A phenylalanine, set among tyrosines and next to a glutamate, marked our site on Mediator of RNA polymerase II transcription subunit 31, from Debaryomycetaceae. All the structures and binding effects here were computed, and none was measured.

This was the target: MAEVDNNNNNNNGCSSNNISPEKHQEQTQYEKLITSLPSRWEIELEFVQSLSNIPYVNYLAQNNYLQDTRFINYLKYLEYWTKPEYSKFLVYPNCLHILKLLQSEKFRKDIVKPEVMNVLMNDMVKLWQE

And this was the starting minibinder, 77 residues long: SERERIRERVIYYFRIAARILIESGDEEELKKIIKKFKKILKYFENGDNDDKLIYSYNSLRNLKLKLFPKYFIRIQN

The two are predicted to dock like this:
């Protein structure tokens, strides 16, 4: 698991116009929390590993993201995670296998099929049994 | 402890979702997720049962997953 911040300072109540001074201070505290938000690279790390979640990949297909050339181009960009200097940070390196399959138009069309999804999920289990 | 690890992941998922929503300018959804996150943290502080914690964890994880493709398409433009 990647490092996680133990920042537990959180506010109650954020909303409405004409905010009282106490609620205004709470909103400002949330603004300070937000200034330490994860970088683009940390977001990409979380996303690329989510590709090991086969039902999620099926969700992407069912919602037509695997037909969207902008998203397909981004998946190609994410192949940089296959380089050793990046892949060493992966907790779920099997995601790279899925990322490679996603570069295939045939796979992107096939993954909506339950039989293909089931085969892929079974293959992921066999990899762990080794 | 297991609860502390879940709490850390909930915070992490919230920070990811918040970053995405701030960049997209979706203030209404950001307000909703902040309210949800505060409620979830109270579950941890009050020692609520594990079912509420697991449900809350999955809720934020699923929200994050749904935000990813929209975010990555948006930053291409």
């Amino acid at each position: 698991m990647a490092e996680v911040d133990n920042n537990n300072n959180n506010n109650n109540g954020c909303s409405s116009n004409n905010i009282s001074p106490e609620k205004h201070q709470e909103q400002t505290q949330y603004e300070k929390l937000i200034t330490s938000l994860p970088s683009r690279w940390e977001i990409e790390l979380e996303f690329v590993q989510s590709l090991s979640n086969i039902p999620y990949v099926n969700y992407l297909a069912q919602n037509n993201y695997l037909q969207d050339t902008r998203f397909i181009n981004y998946l190609k960009y994410l192949e940089y995670w296959t380089k050793p200097e990046y892949s060493k940070f992966l907790v779920y390196p099997n995601c790279l296998h899925i990322l490679k399959l996603l570069q295939s138009e045939k796979f992107r069309k096939d993954i909506v099929k339950p039989e293909v999804m089931n085969v892929l999920m079974n293959d992921m289990v066999k990899l762990w049994q080794e | 402890s297991e609860r502390e690890r879940i709490r850390e992941r909930v915070i992490y998922y919230f920070r990811i979702a918040a970053r995405i929503l701030i960049e997209s300018g979706d203030e209404e959804e950001l307000k909703k997720i902040i309210k949800k996150f505060k409620k979830i943290l109270k579950y941890f502080e009050n020692g609520d049962n594990d079912d509420k914690l697991i449900y809350s964890y999955n809720s934020l994880r699923n929200l994050k997953l749904k935000l990813f493709p929209k975010y990555f398409i948006r930053i291409q433009n």

That phenylalanine was target F47. The binder's third helix ran across it toward target Y65, F71 and Y74. Its first helix lay along the target loop from S36 to S39, and its second reached target Y30. Each candidate carried changes to the best binder so far, the incumbent, and only a better ranking carried them forward.

The first candidate, A18V+K66E, ranked better and became the incumbent. On the first helix, valine settled against target L37, which alanine had only grazed, while glutamate on the third largely let go of target Y59. A snugger hydrophobic fit may have helped, but the pose also shifted and binder R9 gained a salt bridge to target E46.

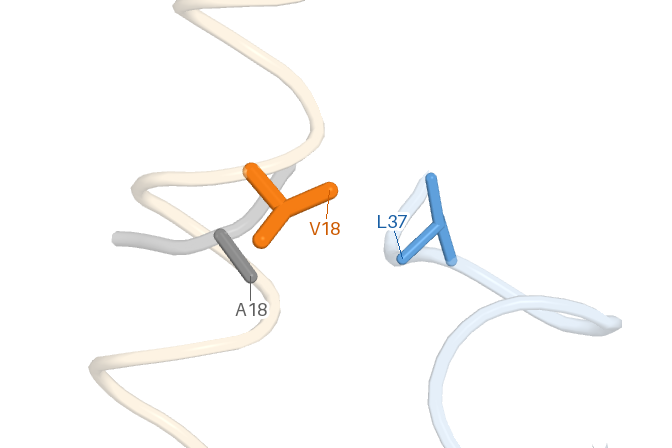
A18V beside target L37, with the old side chain gray, the new one orange and the target blue. Here and below, any dashes link polar atoms that lie close in one sampled model; the discussion ignores those that don't recur across predictions.

K38D+L41Y+I75E ranked far worse. On the second helix, aspartate gave up lysine's contact with target Y30, and position 41 stayed clear of the target. Binder E75 formed a salt bridge with target R40, so notice that an attractive new charge pair did not guarantee a better design.

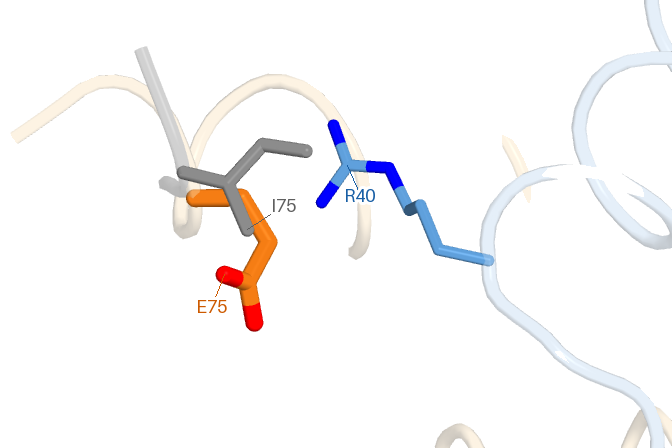
I75E beside target R40.

R15S+E45T+I73M was predicted to bind worse. Binder R15 had hydrogen bonded to the backbone of target L33 and S36, whereas the short serine reached only target P38, a plausible source of the loss. Methionine kept isoleucine's partners, and binder position 45 made no lasting contact either way.

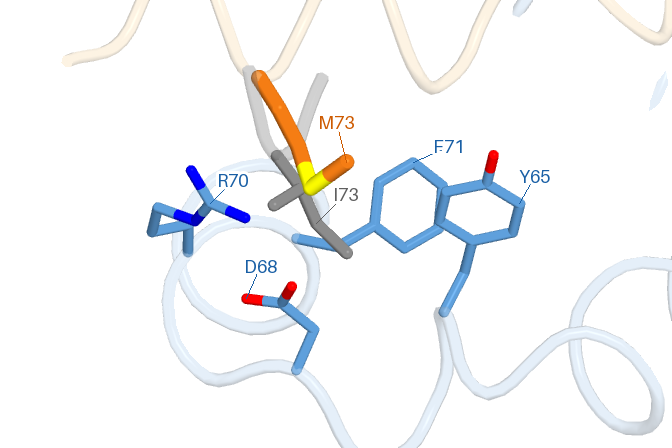
I73M among target Y65, D68, R70 and F71.

With V18R+L65F, the design ranked worse. Arginine left target L37 for I34, and binder R15 lost its hold on L37 too. Phenylalanine kept the backbone hydrogen bond to target Y56 and added contact with S50. Uncovering the target leucine seemed the likelier cost.

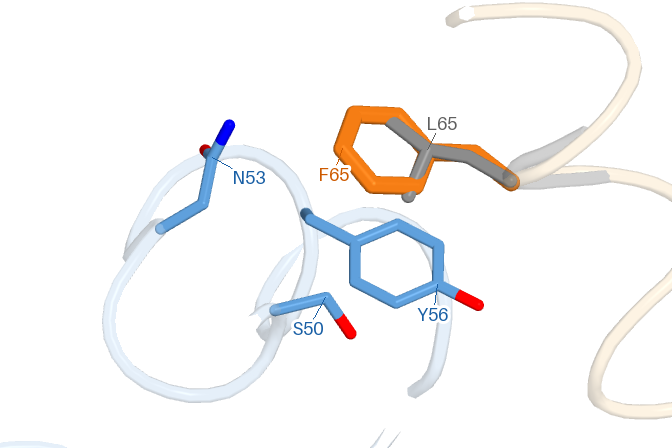
L65F with target S50, N53 and Y56.

K64Y+F68W+P69Y ranked far worse. In the incumbent, these third-helix residues had paired with target E46, covered F47 and nestled against L60, Y65 and F71. Three larger rings may have overcrowded that surface, but the candidate could not be placed reliably, so its contacts were unknown.

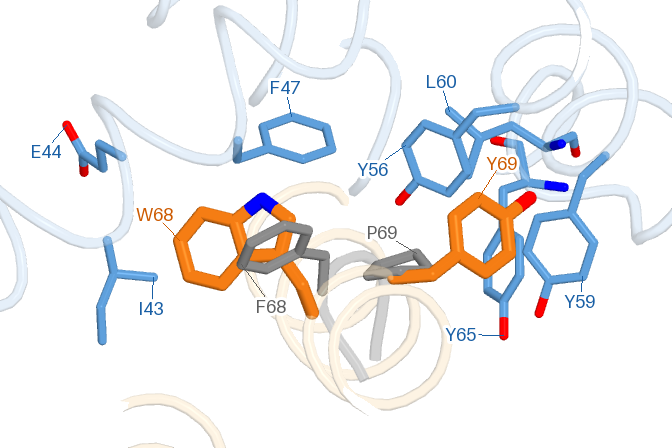
F68W and P69Y laid onto the earlier design's pose, with target residues including F47, Y56, L60 and Y65.

R15K+I75L+Q76M was predicted to bind better, and took over as incumbent. Lysine kept the hydrogen bond to the backbone of target S36, and leucine still rested on target R40. Where glutamine had met only target Y74, the flexible, nonpolar methionine spanned R70, N73 and Y74. Binder I16 also gained target I43. Broader packing was a reasonable explanation, though no single change could claim it.

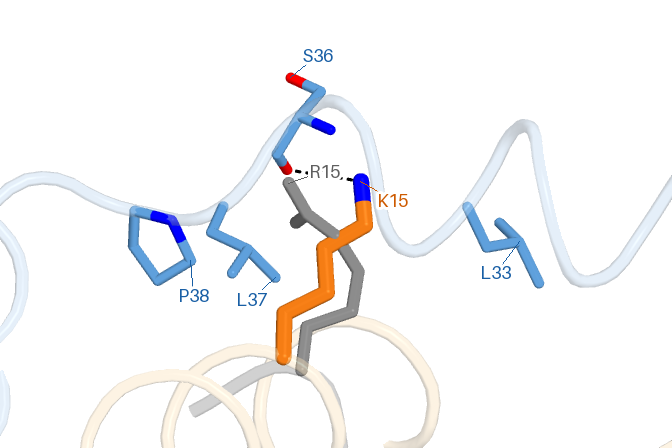
R15K with target L33, S36, L37 and P38.

E8S+I22R+F68A ranked worse. The two first-helix positions had little or no contact before or after. Binder F68, however, had covered target I43, E46 and F47, and alanine retained only F47, which suggested that the ring's breadth mattered.

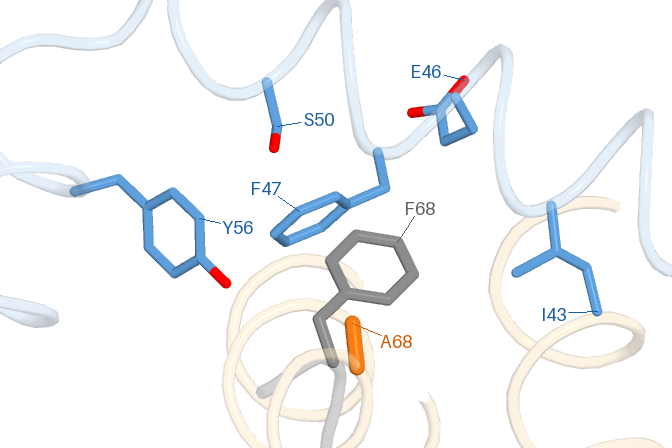
F68A with target I43, E46, F47, S50 and Y56.

Predicted binding was far worse for I16Y+E23D. Tyrosine kept isoleucine's contacts with target I43 and E46 and added P38, while aspartate lost a faint contact with target R40. Meanwhile, binder R9 lost its salt bridge, and binder K15 and R19 each lost some contact with the loop. Perhaps the bulky ring unsettled the first helix.

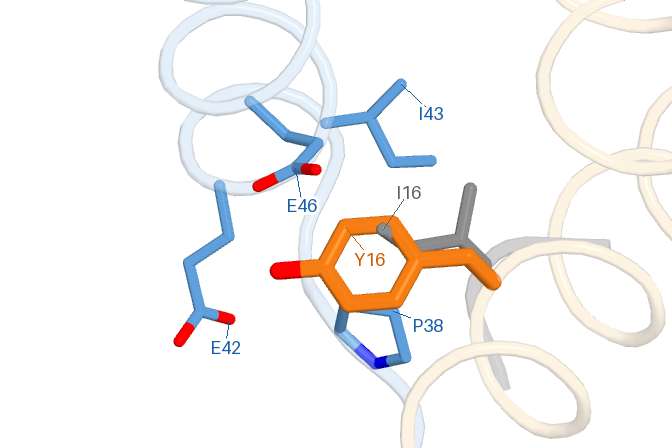
I16Y with target P38, E42, I43 and E46.

R19K+I22R ranked about the same, so the incumbent stayed. Like arginine, lysine lay along target L37 and I43 and hydrogen bonded to the P38 backbone. Either long chain with a donor at its tip apparently served. Binder position 22 remained at the fringe.

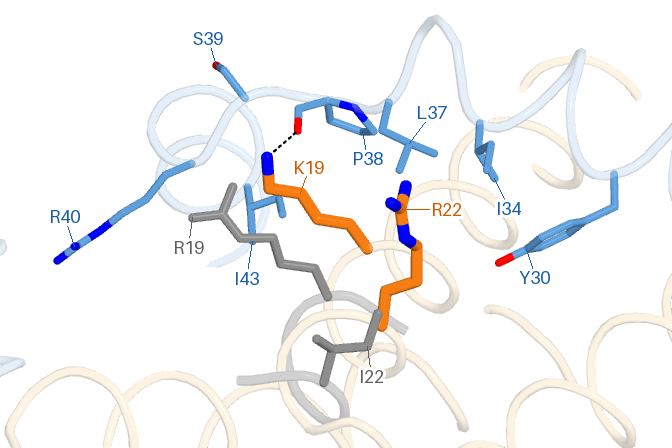
R19K and I22R with target residues including I34, L37, P38 and I43.

E45L+F72L was predicted to bind far worse. Binder F72 had sat among target I43, E44, F47 and Y74, and leucine held only the latter pair. Binder L45 picked up target E26, while binder R19 lost target L37. The smaller side chain at 72 probably left its hollow underfilled.

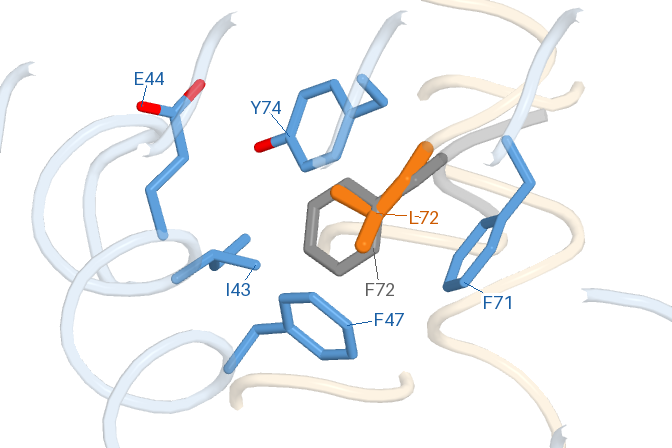
F72L with target I43, E44, F47, F71 and Y74.

Y12V+P69L+Y71Q ranked far worse. Position 12 moved from target P38 to E46, position 69 traded target F71 for Y59, and glutamine abandoned target I43. Proline's compact ring also constrains the backbone, so replacing it may have altered the third helix, although the three effects could not be separated.

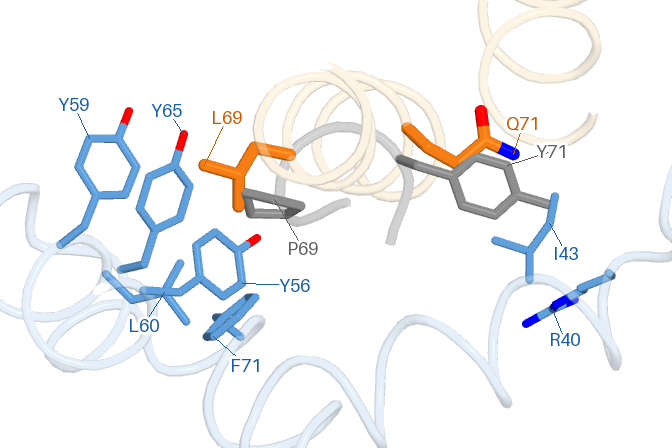
P69L and Y71Q with target residues including I43, Y59, L60, Y65 and F71.

K38L+Y71E left the ranking essentially unchanged. Both side chains lost their target partners, Y30 and I43 respectively. Those contacts therefore looked dispensable, and binder position 71 became a less likely cause of the preceding drop.

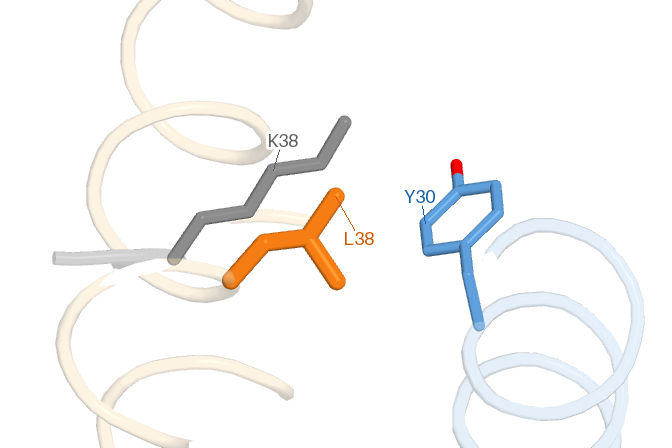
K38L near target Y30.

For P69L+L75M, predicted binding was far worse. Leucine lost proline's contact with target L60, and methionine only brushed target R40. The binder shifted, breaking the salt bridge from its R9 to target E46. Two large drops now shared P69L, strengthening the inference that proline helped seat the helix.

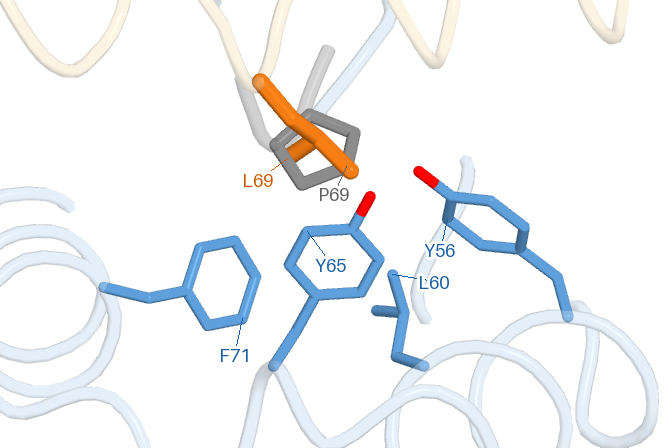
P69L with target Y56, L60, Y65 and F71.

K64M+F68A+N77Q ranked worse. Neutral methionine could not keep lysine's salt bridge to target E46, and alanine again withdrew from target I43 and E46. The terminal residue stayed marginal. Since F68A had already accompanied a decline, the salt bridge's own worth remained uncertain.

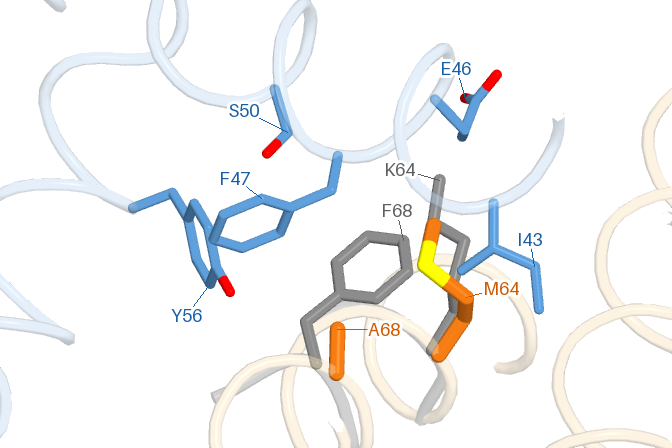
F68A and K64M with target I43, E46, F47, S50 and Y56.

K64R+F72H was predicted to bind far worse. Arginine preserved the salt bridge to target E46. Histidine gained a hydrogen bond to target Y74 but, like leucine earlier, lost I43 and E44. This hollow seemed to need both the size and the nonpolar face of phenylalanine.

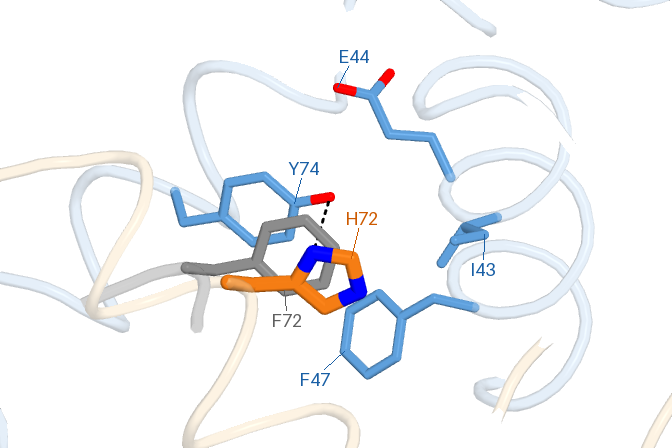
F72H with target I43, E44, F47 and Y74.

R7K+I22A+N77D ranked level with the incumbent. Positions 7 and 22 had little or no contact to lose. Aspartate at the binder's end formed a salt bridge with target R70, perhaps worth little because water competes well for exposed charges.

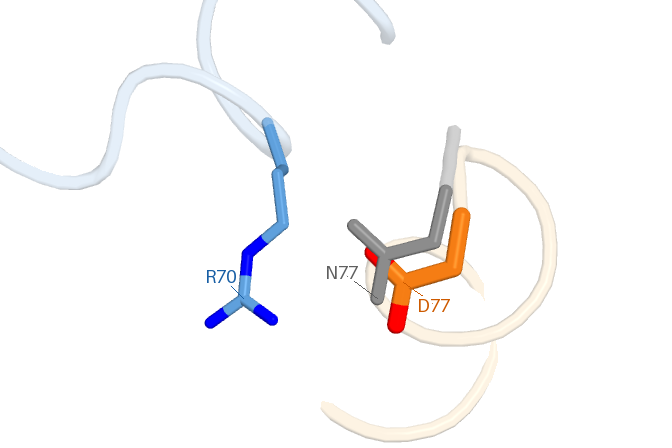
N77D beside target R70.

K15L+L75I was predicted to bind about as well as the incumbent. Leucine at 15 gave up target L33 and the hydrogen bond to S36 but kept L37 and P38, while isoleucine at 75 stayed on target R40. Recall that serine at 15 had lost L37 as well: covering the loop may have mattered more than hydrogen bonding to it.

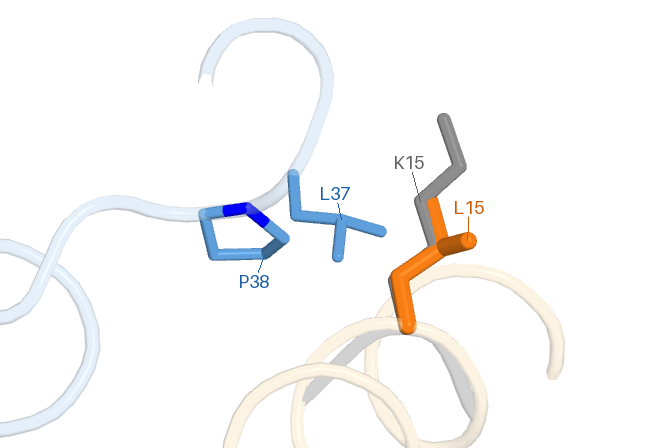
K15L with target L37 and P38, the old binder laid onto the new pose.

K38I+L75W ranked worse. Isoleucine lost target Y30, and tryptophan took leucine's place against target R40. Losing Y30 had been tolerated before, so the bulky ring was a suspect, but the contacts did not explain the result.

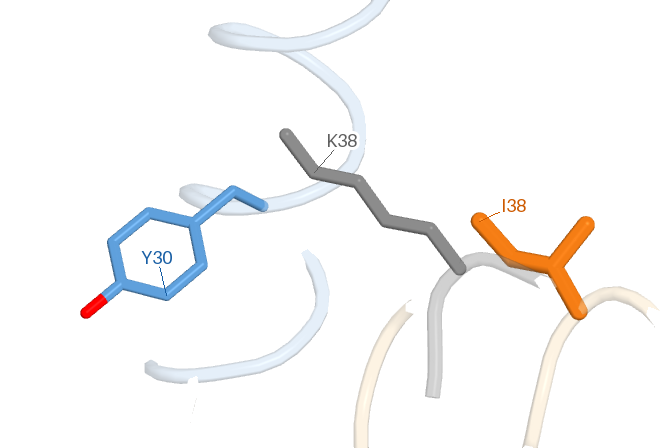
K38I near target Y30.

I11A+R19L+I34L was predicted to bind worse. Alanine no longer reached target L33. Leucine at 19 kept target L37 and I43 but, unlike arginine or lysine, offered no hydrogen bond to the P38 backbone. Either loss could have contributed, while binder position 34 stayed against target Y30.

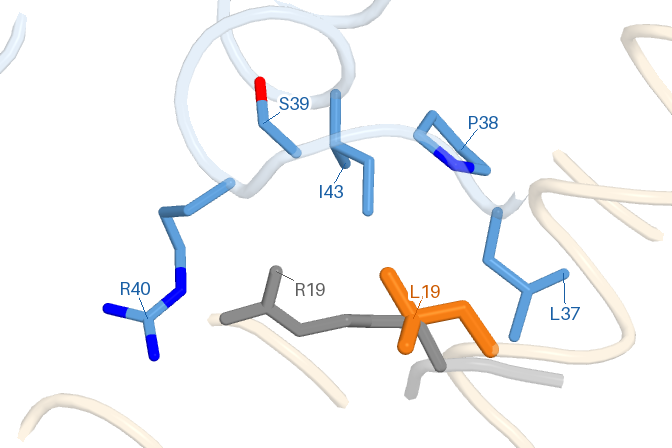
R19L with target L37, P38, S39, R40 and I43.

The best design overall thus carried A18V+K66E and R15K+I75L+Q76M. It ranked far better than the start, and its interface was predicted with confidence.

This was its sequence: SERERIRERVIYYFKIAVRILIESGDEEELKKIIKKFKKILKYFENGDNDDKLIYSYNSLRNLKLELFPKYFIRLMN

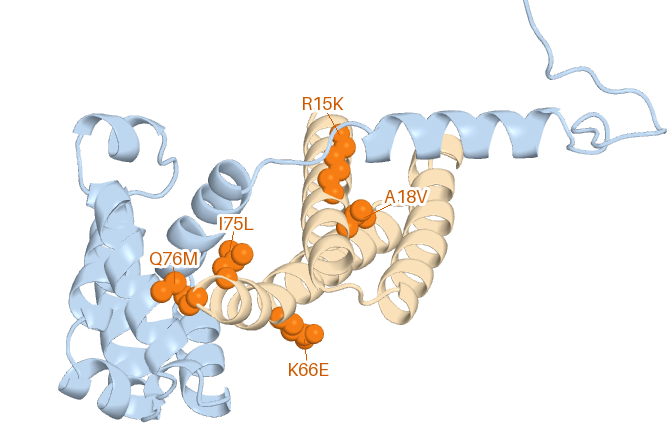
The final complex, with the target pale blue, the binder pale orange and the side chains that differ from the start as orange spheres.

So what did this target want? Changes always came in groups, so the answer was an inference. Above all, the predictions favored a close hydrophobic fit from the binder's third helix: phenylalanines at 68 and 72 around target F47, and proline at 69 against target L60, Y65 and F71. The best design supported these with lysine at 64 by target E46, a branched aliphatic residue at 75 and methionine at 76.

On the binder's first helix, they favored a side chain at 15 long enough to cover target L37 and P38, isoleucine at 16, valine at 18 and a long hydrogen bond donor at 19. They disfavored shrinking either phenylalanine, replacing the proline, or putting large rings at 16 or 75, and gave no sign that extra salt bridges to target R40 or R70 were worth pursuing.